An exposed protein surface that mixes hydrocarbon with charge poses an awkward problem: a binder has to cover the greasy side chains without stripping water from polar groups it cannot satisfy. The target here, a barstar (barnase inhibitor) domain-containing protein from Hyphomicrobiales, presented such a surface, with leucines, prolines and a tryptophan lying among charged and amide side chains.

The target sequence was: MIRPEPIRLAHGRKAHDGIFEADSGGSPWLAFDEGDDVVFWQPRTGDLATDCNRAFALGQDVIDNPATYSFDCNLNVFANPLDWLQAKRDGIVILDWSRAWSRLQDCPRIAIADELLFQFRRHFEPPHKPEIFVLTGRKAVAA

The starting design, a 71-residue minibinder, was: HSSPLVFLVMNKKDKTLHLVATEEDMKRVMEEHGEENTVALEFSLEVAKVLGKFVGGFKFIVAPELRKLVQ

The predicted pose of the binder on its target:
């Protein structure tokens, strides 16, 4: 049996920039350590916030763990933290979809929650190609 | 110190969250509602209280011996 990281409680609110602001008078959130960040989830509202906007996803350590893909297993992507907890944290919940391509492009296999399929397809593309110009001349210097 | 550990039995079919104190009660609830419909998770009491009270769409059912601790 592998015991998961303990879940902590924190009272506060989500600021406009997505950062969690501690407030003893605020609502209770569940706090999950994610390396150099902390992810906060409010179960009533479904809100997700972070301590410093570094976390990509809940459970993100599994993305680069080779054991995740052993025996033809997939990286599971859940729609919400409740489903993730129900699956005993076997996968991720994405916080910042703008980073999905850069963080997941090398994953060999991903299993995505059905309700996320369109969002995943929309964000799981190379972000854009740069405009390319051809050098077509030189500025003449008058003598 | 940490809170005592408790079991939260999640039933997605009936949309219930049963909070129970013992493994014996956890197994009884899972058997009663169908093991294929339930998942049991172990949490500290304080975390389980927040999940049970705030998760929308689920009915929070607290075992009698835990009711005074949950308020």

None of these binders was made or assayed, so every structure and every effect on binding is a prediction. A script chose the mutations, and each mutant was built on and compared with the best design so far, the incumbent.

## Lys12Ala and Phe54His

Versus the starting design, the mutant carrying Lys12Ala and Phe54His was predicted to be much the weaker binder. The binder's Lys12, in a loop, had formed a salt bridge with target Asp83 and rested against target Gln86. Its Phe54, on the second helix, had covered target Pro28, Pro43 and Arg44.

The mutant could not be placed reliably on the target. Removing a charge pair and making an interface ring smaller and more polar could both have hurt, but their shares could not be separated. Neither mutation was kept.

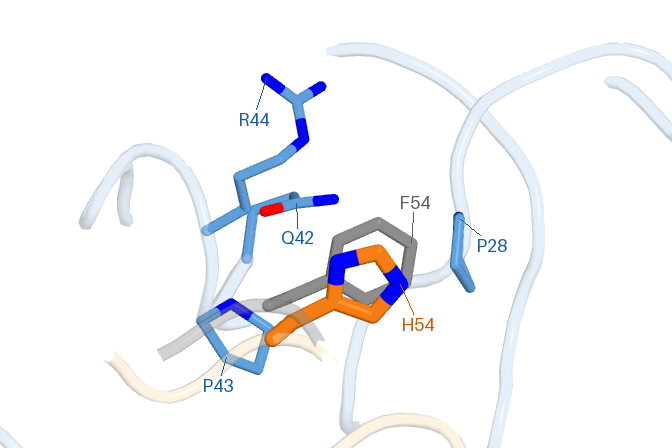
Phe54His is shown beside target Pro28, Gln42, Pro43 and Arg44, with the old side chain gray, the new one orange and the target's residues blue. These views use one predicted model apiece and draw its polar contacts as dashes; the text goes by what most predictions agree on, which may be fewer bonds.

## Lys12Tyr

The computed verdict on Lys12Tyr was reduced binding. The tyrosine still lay against target Gln86 and added a hydrogen bond to it, but the salt bridge to target Asp83 was gone. A neutral hydrogen bond apparently did not repay the loss of the charge pair, and the lysine stayed.

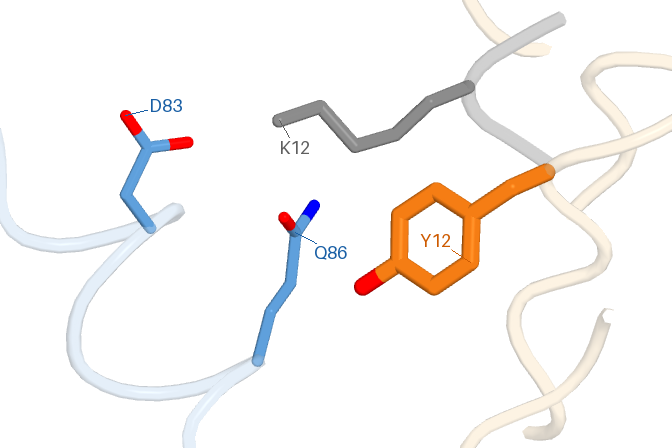
Lys12Tyr is shown with target Asp83 and Gln86.

## Lys12Pro

For Lys12Pro, binding was expected to fall. Proline has no charge to offer target Asp83 and little reach toward target Gln86, and it also restricts the backbone of a loop. With no dependable structure for this complex, the cause remained uncertain, although a lost salt bridge would fit the tyrosine result too. The starting design remained the incumbent.

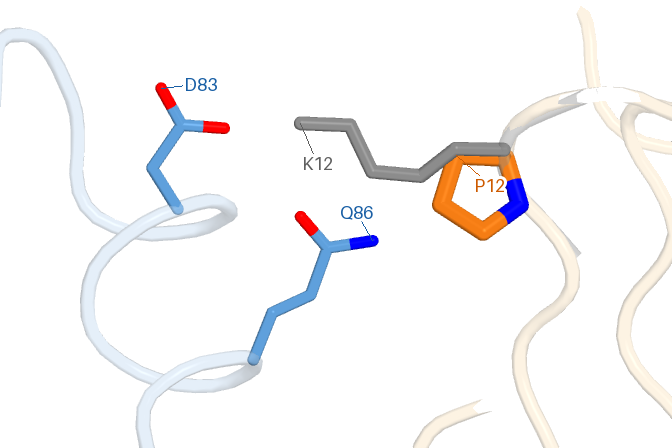
Lys12Pro is shown near target Asp83 and Gln86.

## Glu42Tyr

In the presence of Glu42Tyr, modelled binding to the target appeared enhanced. The glutamate, on the binder's third strand, had made no lasting contact. The tyrosine lay along Ile2, Arg3 and Pro4 of the target's N-terminal loop, and its backbone formed a hydrogen bond with the backbone of target Glu5. Next door, the binder's Phe43 also came into contact with that glutamate.

A broad aromatic face suits proline and the aliphatic parts of neighbouring side chains, so the ring probably helped hold this loop against the binder's strand. Glu42Tyr was carried forward.

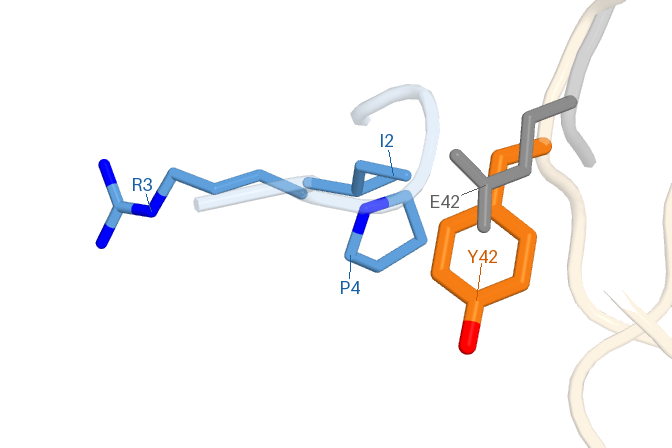
Glu42Tyr is shown with target Ile2, Arg3 and Pro4.

## Val50Asp

The predicted binding call for Val50Asp was a large loss. The valine, on the binder's second helix, had sat among target Leu9, Pro28, Leu30 and Pro43. None of those side chains can compensate a carboxylate for the water it gives up on burial, which was the likely trouble. No trustworthy binding mode emerged, and the valine was retained.

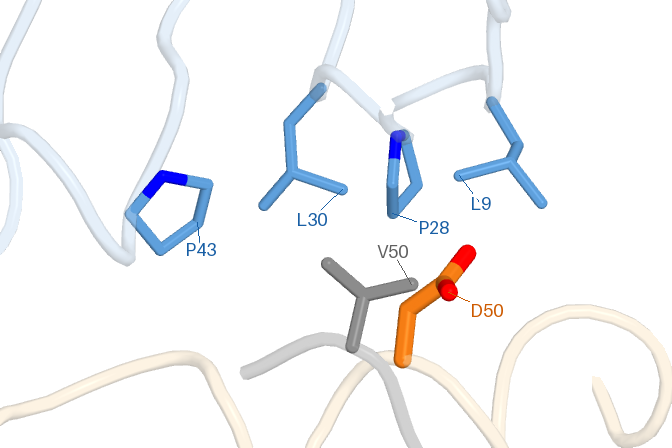
Val50Asp is shown with target Leu9, Pro28, Leu30 and Pro43, the mutant superimposed on the earlier design's pose.

## Phe43Lys

Relative to the incumbent, Phe43Lys was predicted to make a far poorer binder. The phenylalanine, on the third strand, had touched target Glu5 and Ile7. A lysine might in principle pair with the glutamate, but the mutant found no well-defined position on the target. Putting a charge beside the target's isoleucine, and giving up a nonpolar surface, probably cost more than any such pairing could return. The mutation was dropped.

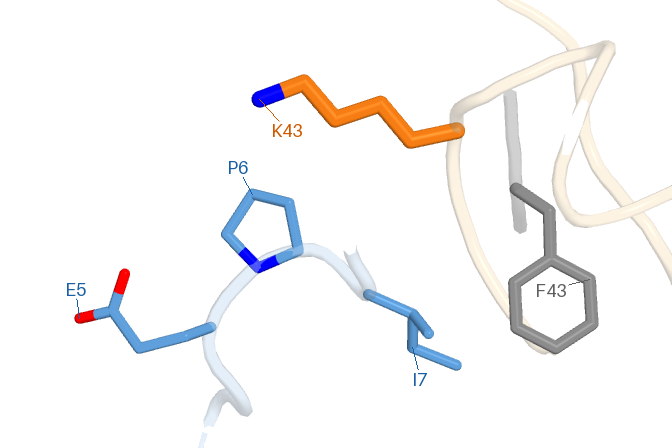
Phe43Lys is shown beside target Glu5, Pro6 and Ile7.

## Phe7Met and Lys12Tyr

With Phe7Met and Lys12Tyr together, the mutant was computed to be a much weaker binder than the incumbent. The binder's Phe7, on the first strand, had contacted target Ile2. Its Lys12 by now only grazed target Gln86, so the earlier salt-bridge argument no longer applied directly.

The mutant's placement was uncertain. A flexible methionine may have supported the target's N-terminus less well than a ring, but Lys12Tyr had already been unfavorable alone, and Phe7Met was never tried separately. Both were discarded.

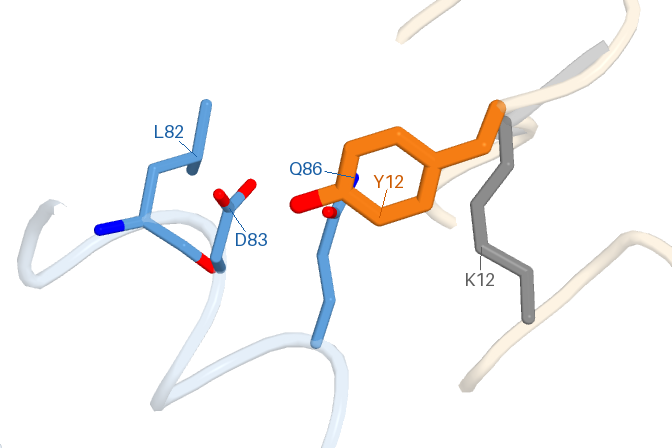
Lys12Tyr is shown with target Leu82, Asp83 and Gln86, the mutant overlaid on the earlier design's pose.

## Tyr42Ile

The verdict on Tyr42Ile was sharply reduced predicted binding. The tyrosine had spanned target Ile2, Arg3 and Pro4 while its backbone bonded to target Glu5, whereas the isoleucine mutant gave no reliable complex. Isoleucine is hydrophobic and comfortable in a strand, so those properties alone seemed insufficient. Taken with the original glutamate, this suggested that the position needed the reach and flat face of a ring. Tyrosine stayed.

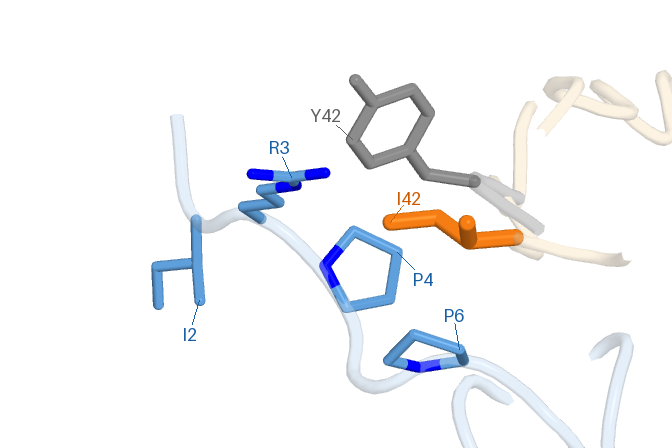
Tyr42Ile is shown with target Ile2, Arg3, Pro4 and Pro6.

## Val50Leu

For Val50Leu, binding was expected to fall steeply. Leucine preserved the nonpolar character that suited target Leu9, Pro28, Leu30 and Pro43, yet the mutant could not be seated with any certainty. It is longer than valine and branches farther from the backbone, so it may have propped the helix away from the target. Alongside the aspartate result, this pointed to a site selective for shape as well as polarity. The incumbent stood.

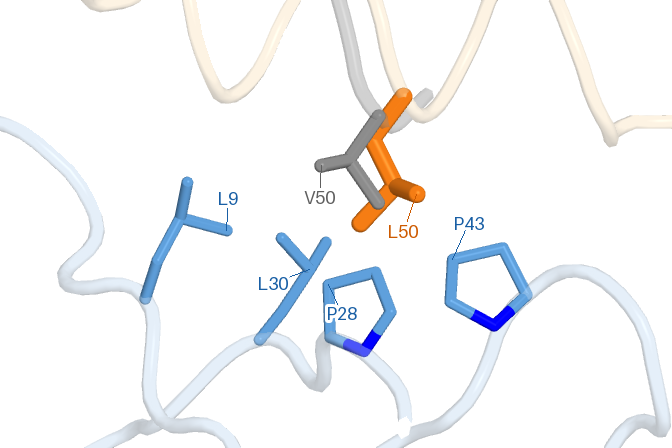
Val50Leu is shown among target Leu9, Pro28, Leu30 and Pro43.

## Leu41Ile

With Leu41Ile, modelled binding appeared greatly diminished. The leucine had reached from the binder's third strand to target Leu85 and Lys88, and the mutant's structure was too uncertain to read new contacts from. Moving the branch toward the backbone may have spoiled a close fit, but the contacts did not explain so large an effect from an isomer. Leucine was kept.

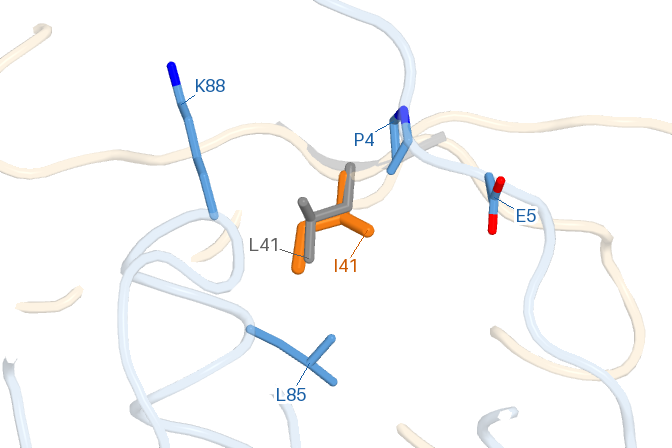
Leu41Ile is shown with target Pro4, Glu5, Leu85 and Lys88.

## Leu17Phe and Phe58Trp

The computed binding call for Leu17Phe with Phe58Trp was a gain. On the binder's second strand, Leu17 had made no consistent contact, whereas Phe17 reached target Leu82. In the loop after the binder's second helix, Trp58 kept the old phenylalanine's contact with target Leu82 and extended to target Gln86. Elsewhere, binder Lys12 settled against target Gln86 and binder Val47 met target Arg8, while binder Met10 lost touch with target Leu82.

The larger rings plausibly enclosed the leucine on the target's helix more completely, though neither mutation could be credited alone. Both were carried forward.

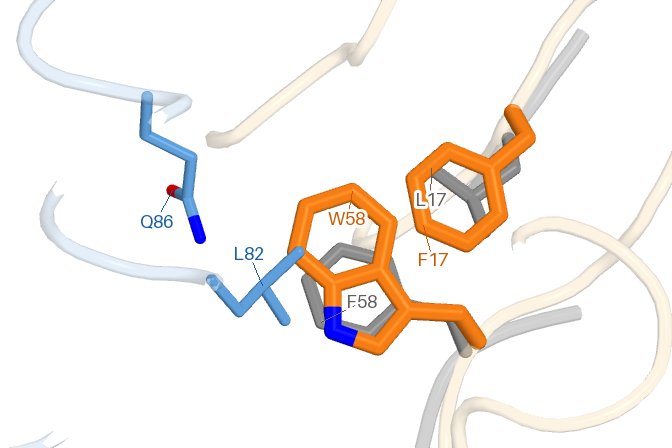
Leu17Phe and Phe58Trp are shown with target Leu82 and Gln86.

## Val39Met and Leu41Lys

Relative to the new incumbent, Val39Met with Leu41Lys made for a far poorer predicted binder. Both positions lay on the third strand, where the valine had contacted target Gln86 and Lys88, and the leucine now met target Glu5 and Leu85. No convincing arrangement was found for the mutant. A charge beside the target's leucine could have been costly, as could the longer methionine, and the pair left the question open. Neither was retained.

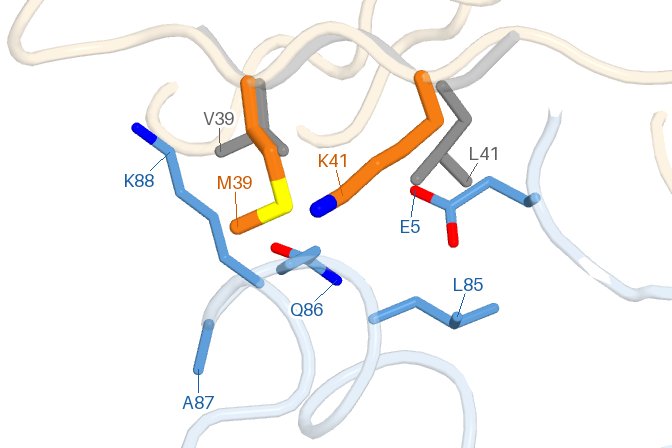
Val39Met and Leu41Lys are shown with target Glu5, Leu85, Gln86, Ala87 and Lys88, the mutant superimposed on the earlier design's pose.

## Phe43Ile

Versus the incumbent, the Phe43Ile mutant was predicted to be the stronger binder. The phenylalanine had contacted target Glu5 and Ile7, while the isoleucine kept only the glutamate, and binder Val50 lost its contact with target Leu9. The contacts therefore did not account for the improvement. A compact, beta-branched side chain may have steadied the third strand while staying nonpolar, as lysine had not. Phe43Ile joined the incumbent.

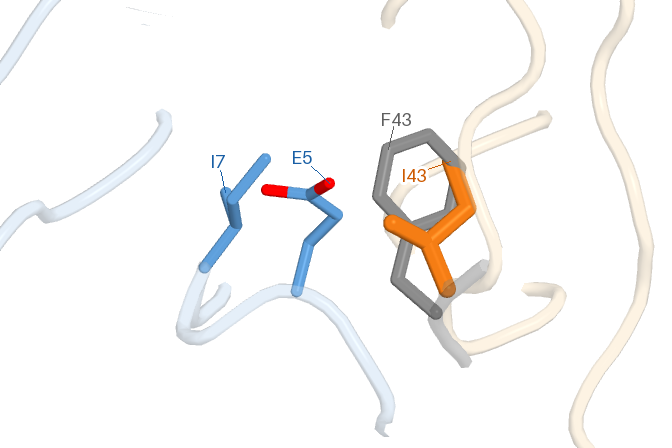
Phe43Ile is shown beside target Glu5 and Ile7.

## Phe54Leu

The modelled verdict on Phe54Leu was greatly reduced binding. From the second helix, leucine still touched target Pro43 and Arg44, but it no longer reached target Pro28 as the ring had. Bridging the target's prolines may have been what mattered here, and leucine seemed too short for it. The phenylalanine stayed.

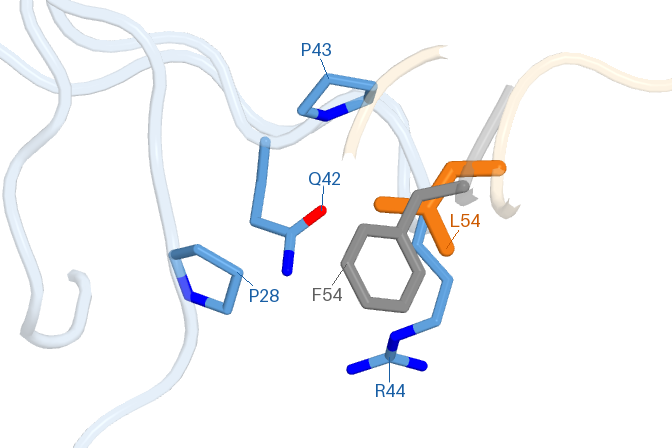
Phe54Leu is shown with target Pro28, Gln42, Pro43 and Arg44.

## Lys12Glu and Phe54Leu

For Lys12Glu combined with Phe54Leu, binding was expected to drop a long way. The binder shifted on the target. Its residue 54 left target Pro28, Pro43 and Arg44 for target Pro4, and its residue 12, previously just brushing target Gln86, ended up against target Leu9. Binder Val47 also lost target Arg8.

These new contacts reflected a displaced binder. Since Phe54Leu had been very damaging alone, the role of the charge reversal was unclear, and both mutations were set aside.

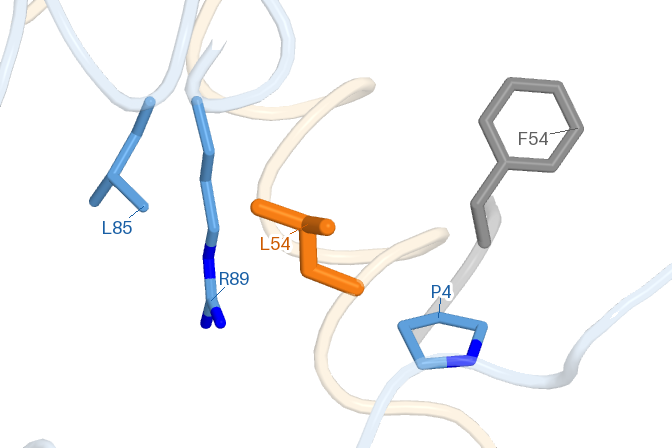
Phe54Leu is shown with target Pro4, Leu85 and Arg89, the old binder overlaid on the new pose.

## Phe54Arg

In the presence of Phe54Arg, predicted binding appeared essentially unaffected. Like the phenylalanine, the arginine lay across target Pro28, Pro43 and Arg44. It added a backbone-to-backbone hydrogen bond with target Arg44 but also brought its positive charge near that residue's, and the two effects may have offset each other. Its success in covering the patch, where leucine had fallen short, suggested that reach mattered more than aromaticity. With no clear gain, the incumbent kept phenylalanine.

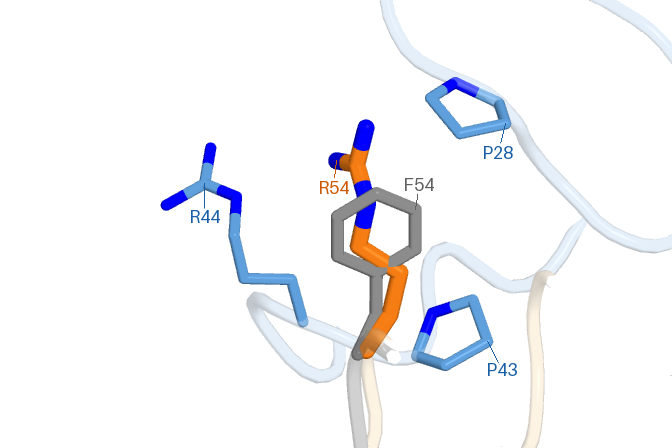
Phe54Arg is shown with target Pro28, Pro43 and Arg44.

## The final design and the target's preferences

The best design carried Leu17Phe, Glu42Tyr, Phe43Ile and Phe58Trp. It was predicted to bind far better than the start, and its interface was modelled with confidence.

Its sequence was: HSSPLVFLVMNKKDKTFHLVATEEDMKRVMEEHGEENTVALYISLEVAKVLGKFVGGWKFIVAPELRKLVQ

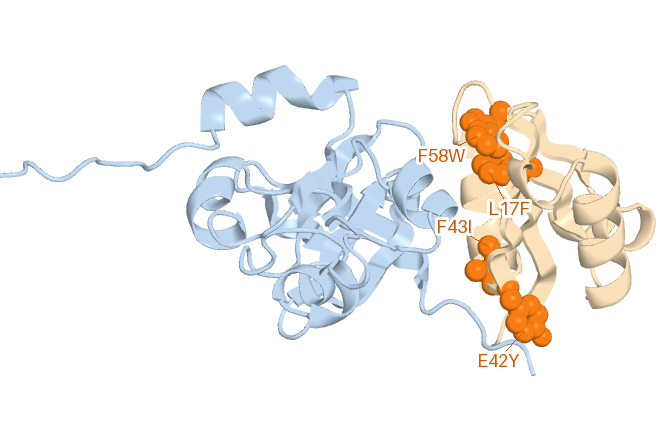
The whole final complex is shown with the target pale blue, the binder pale orange and the side chains that differ from the start as orange spheres.

Along the target's N-terminal loop, the predictions favored an aromatic residue at binder position 42, lying over target Ile2 and Pro4 with its backbone bonded to target Glu5. Binder Leu5, Phe7 and Glu23 met the same loop. On either side of the tyrosine, they preferred leucine at 41 and isoleucine at 43. Against the target's helix, they favored binder Phe17 and Trp58 as a pair around target Leu82, with binder Met10 and Val39 beside target Gln86. No mutant that replaced binder Lys12 did better, although its salt bridge did not persist.

On the binder's second helix, Val47, Val50 and Leu51 covered the nonpolar patch around target Leu30. There the predictions favored a small nonpolar side chain at 50, and one at 54 long enough to span target Pro28, Pro43 and Arg44. They argued against charge at binder positions 43 and 50, against shorter aliphatic side chains at 42 and 54, and against assuming that conservative swaps at 41 or 50 would be harmless.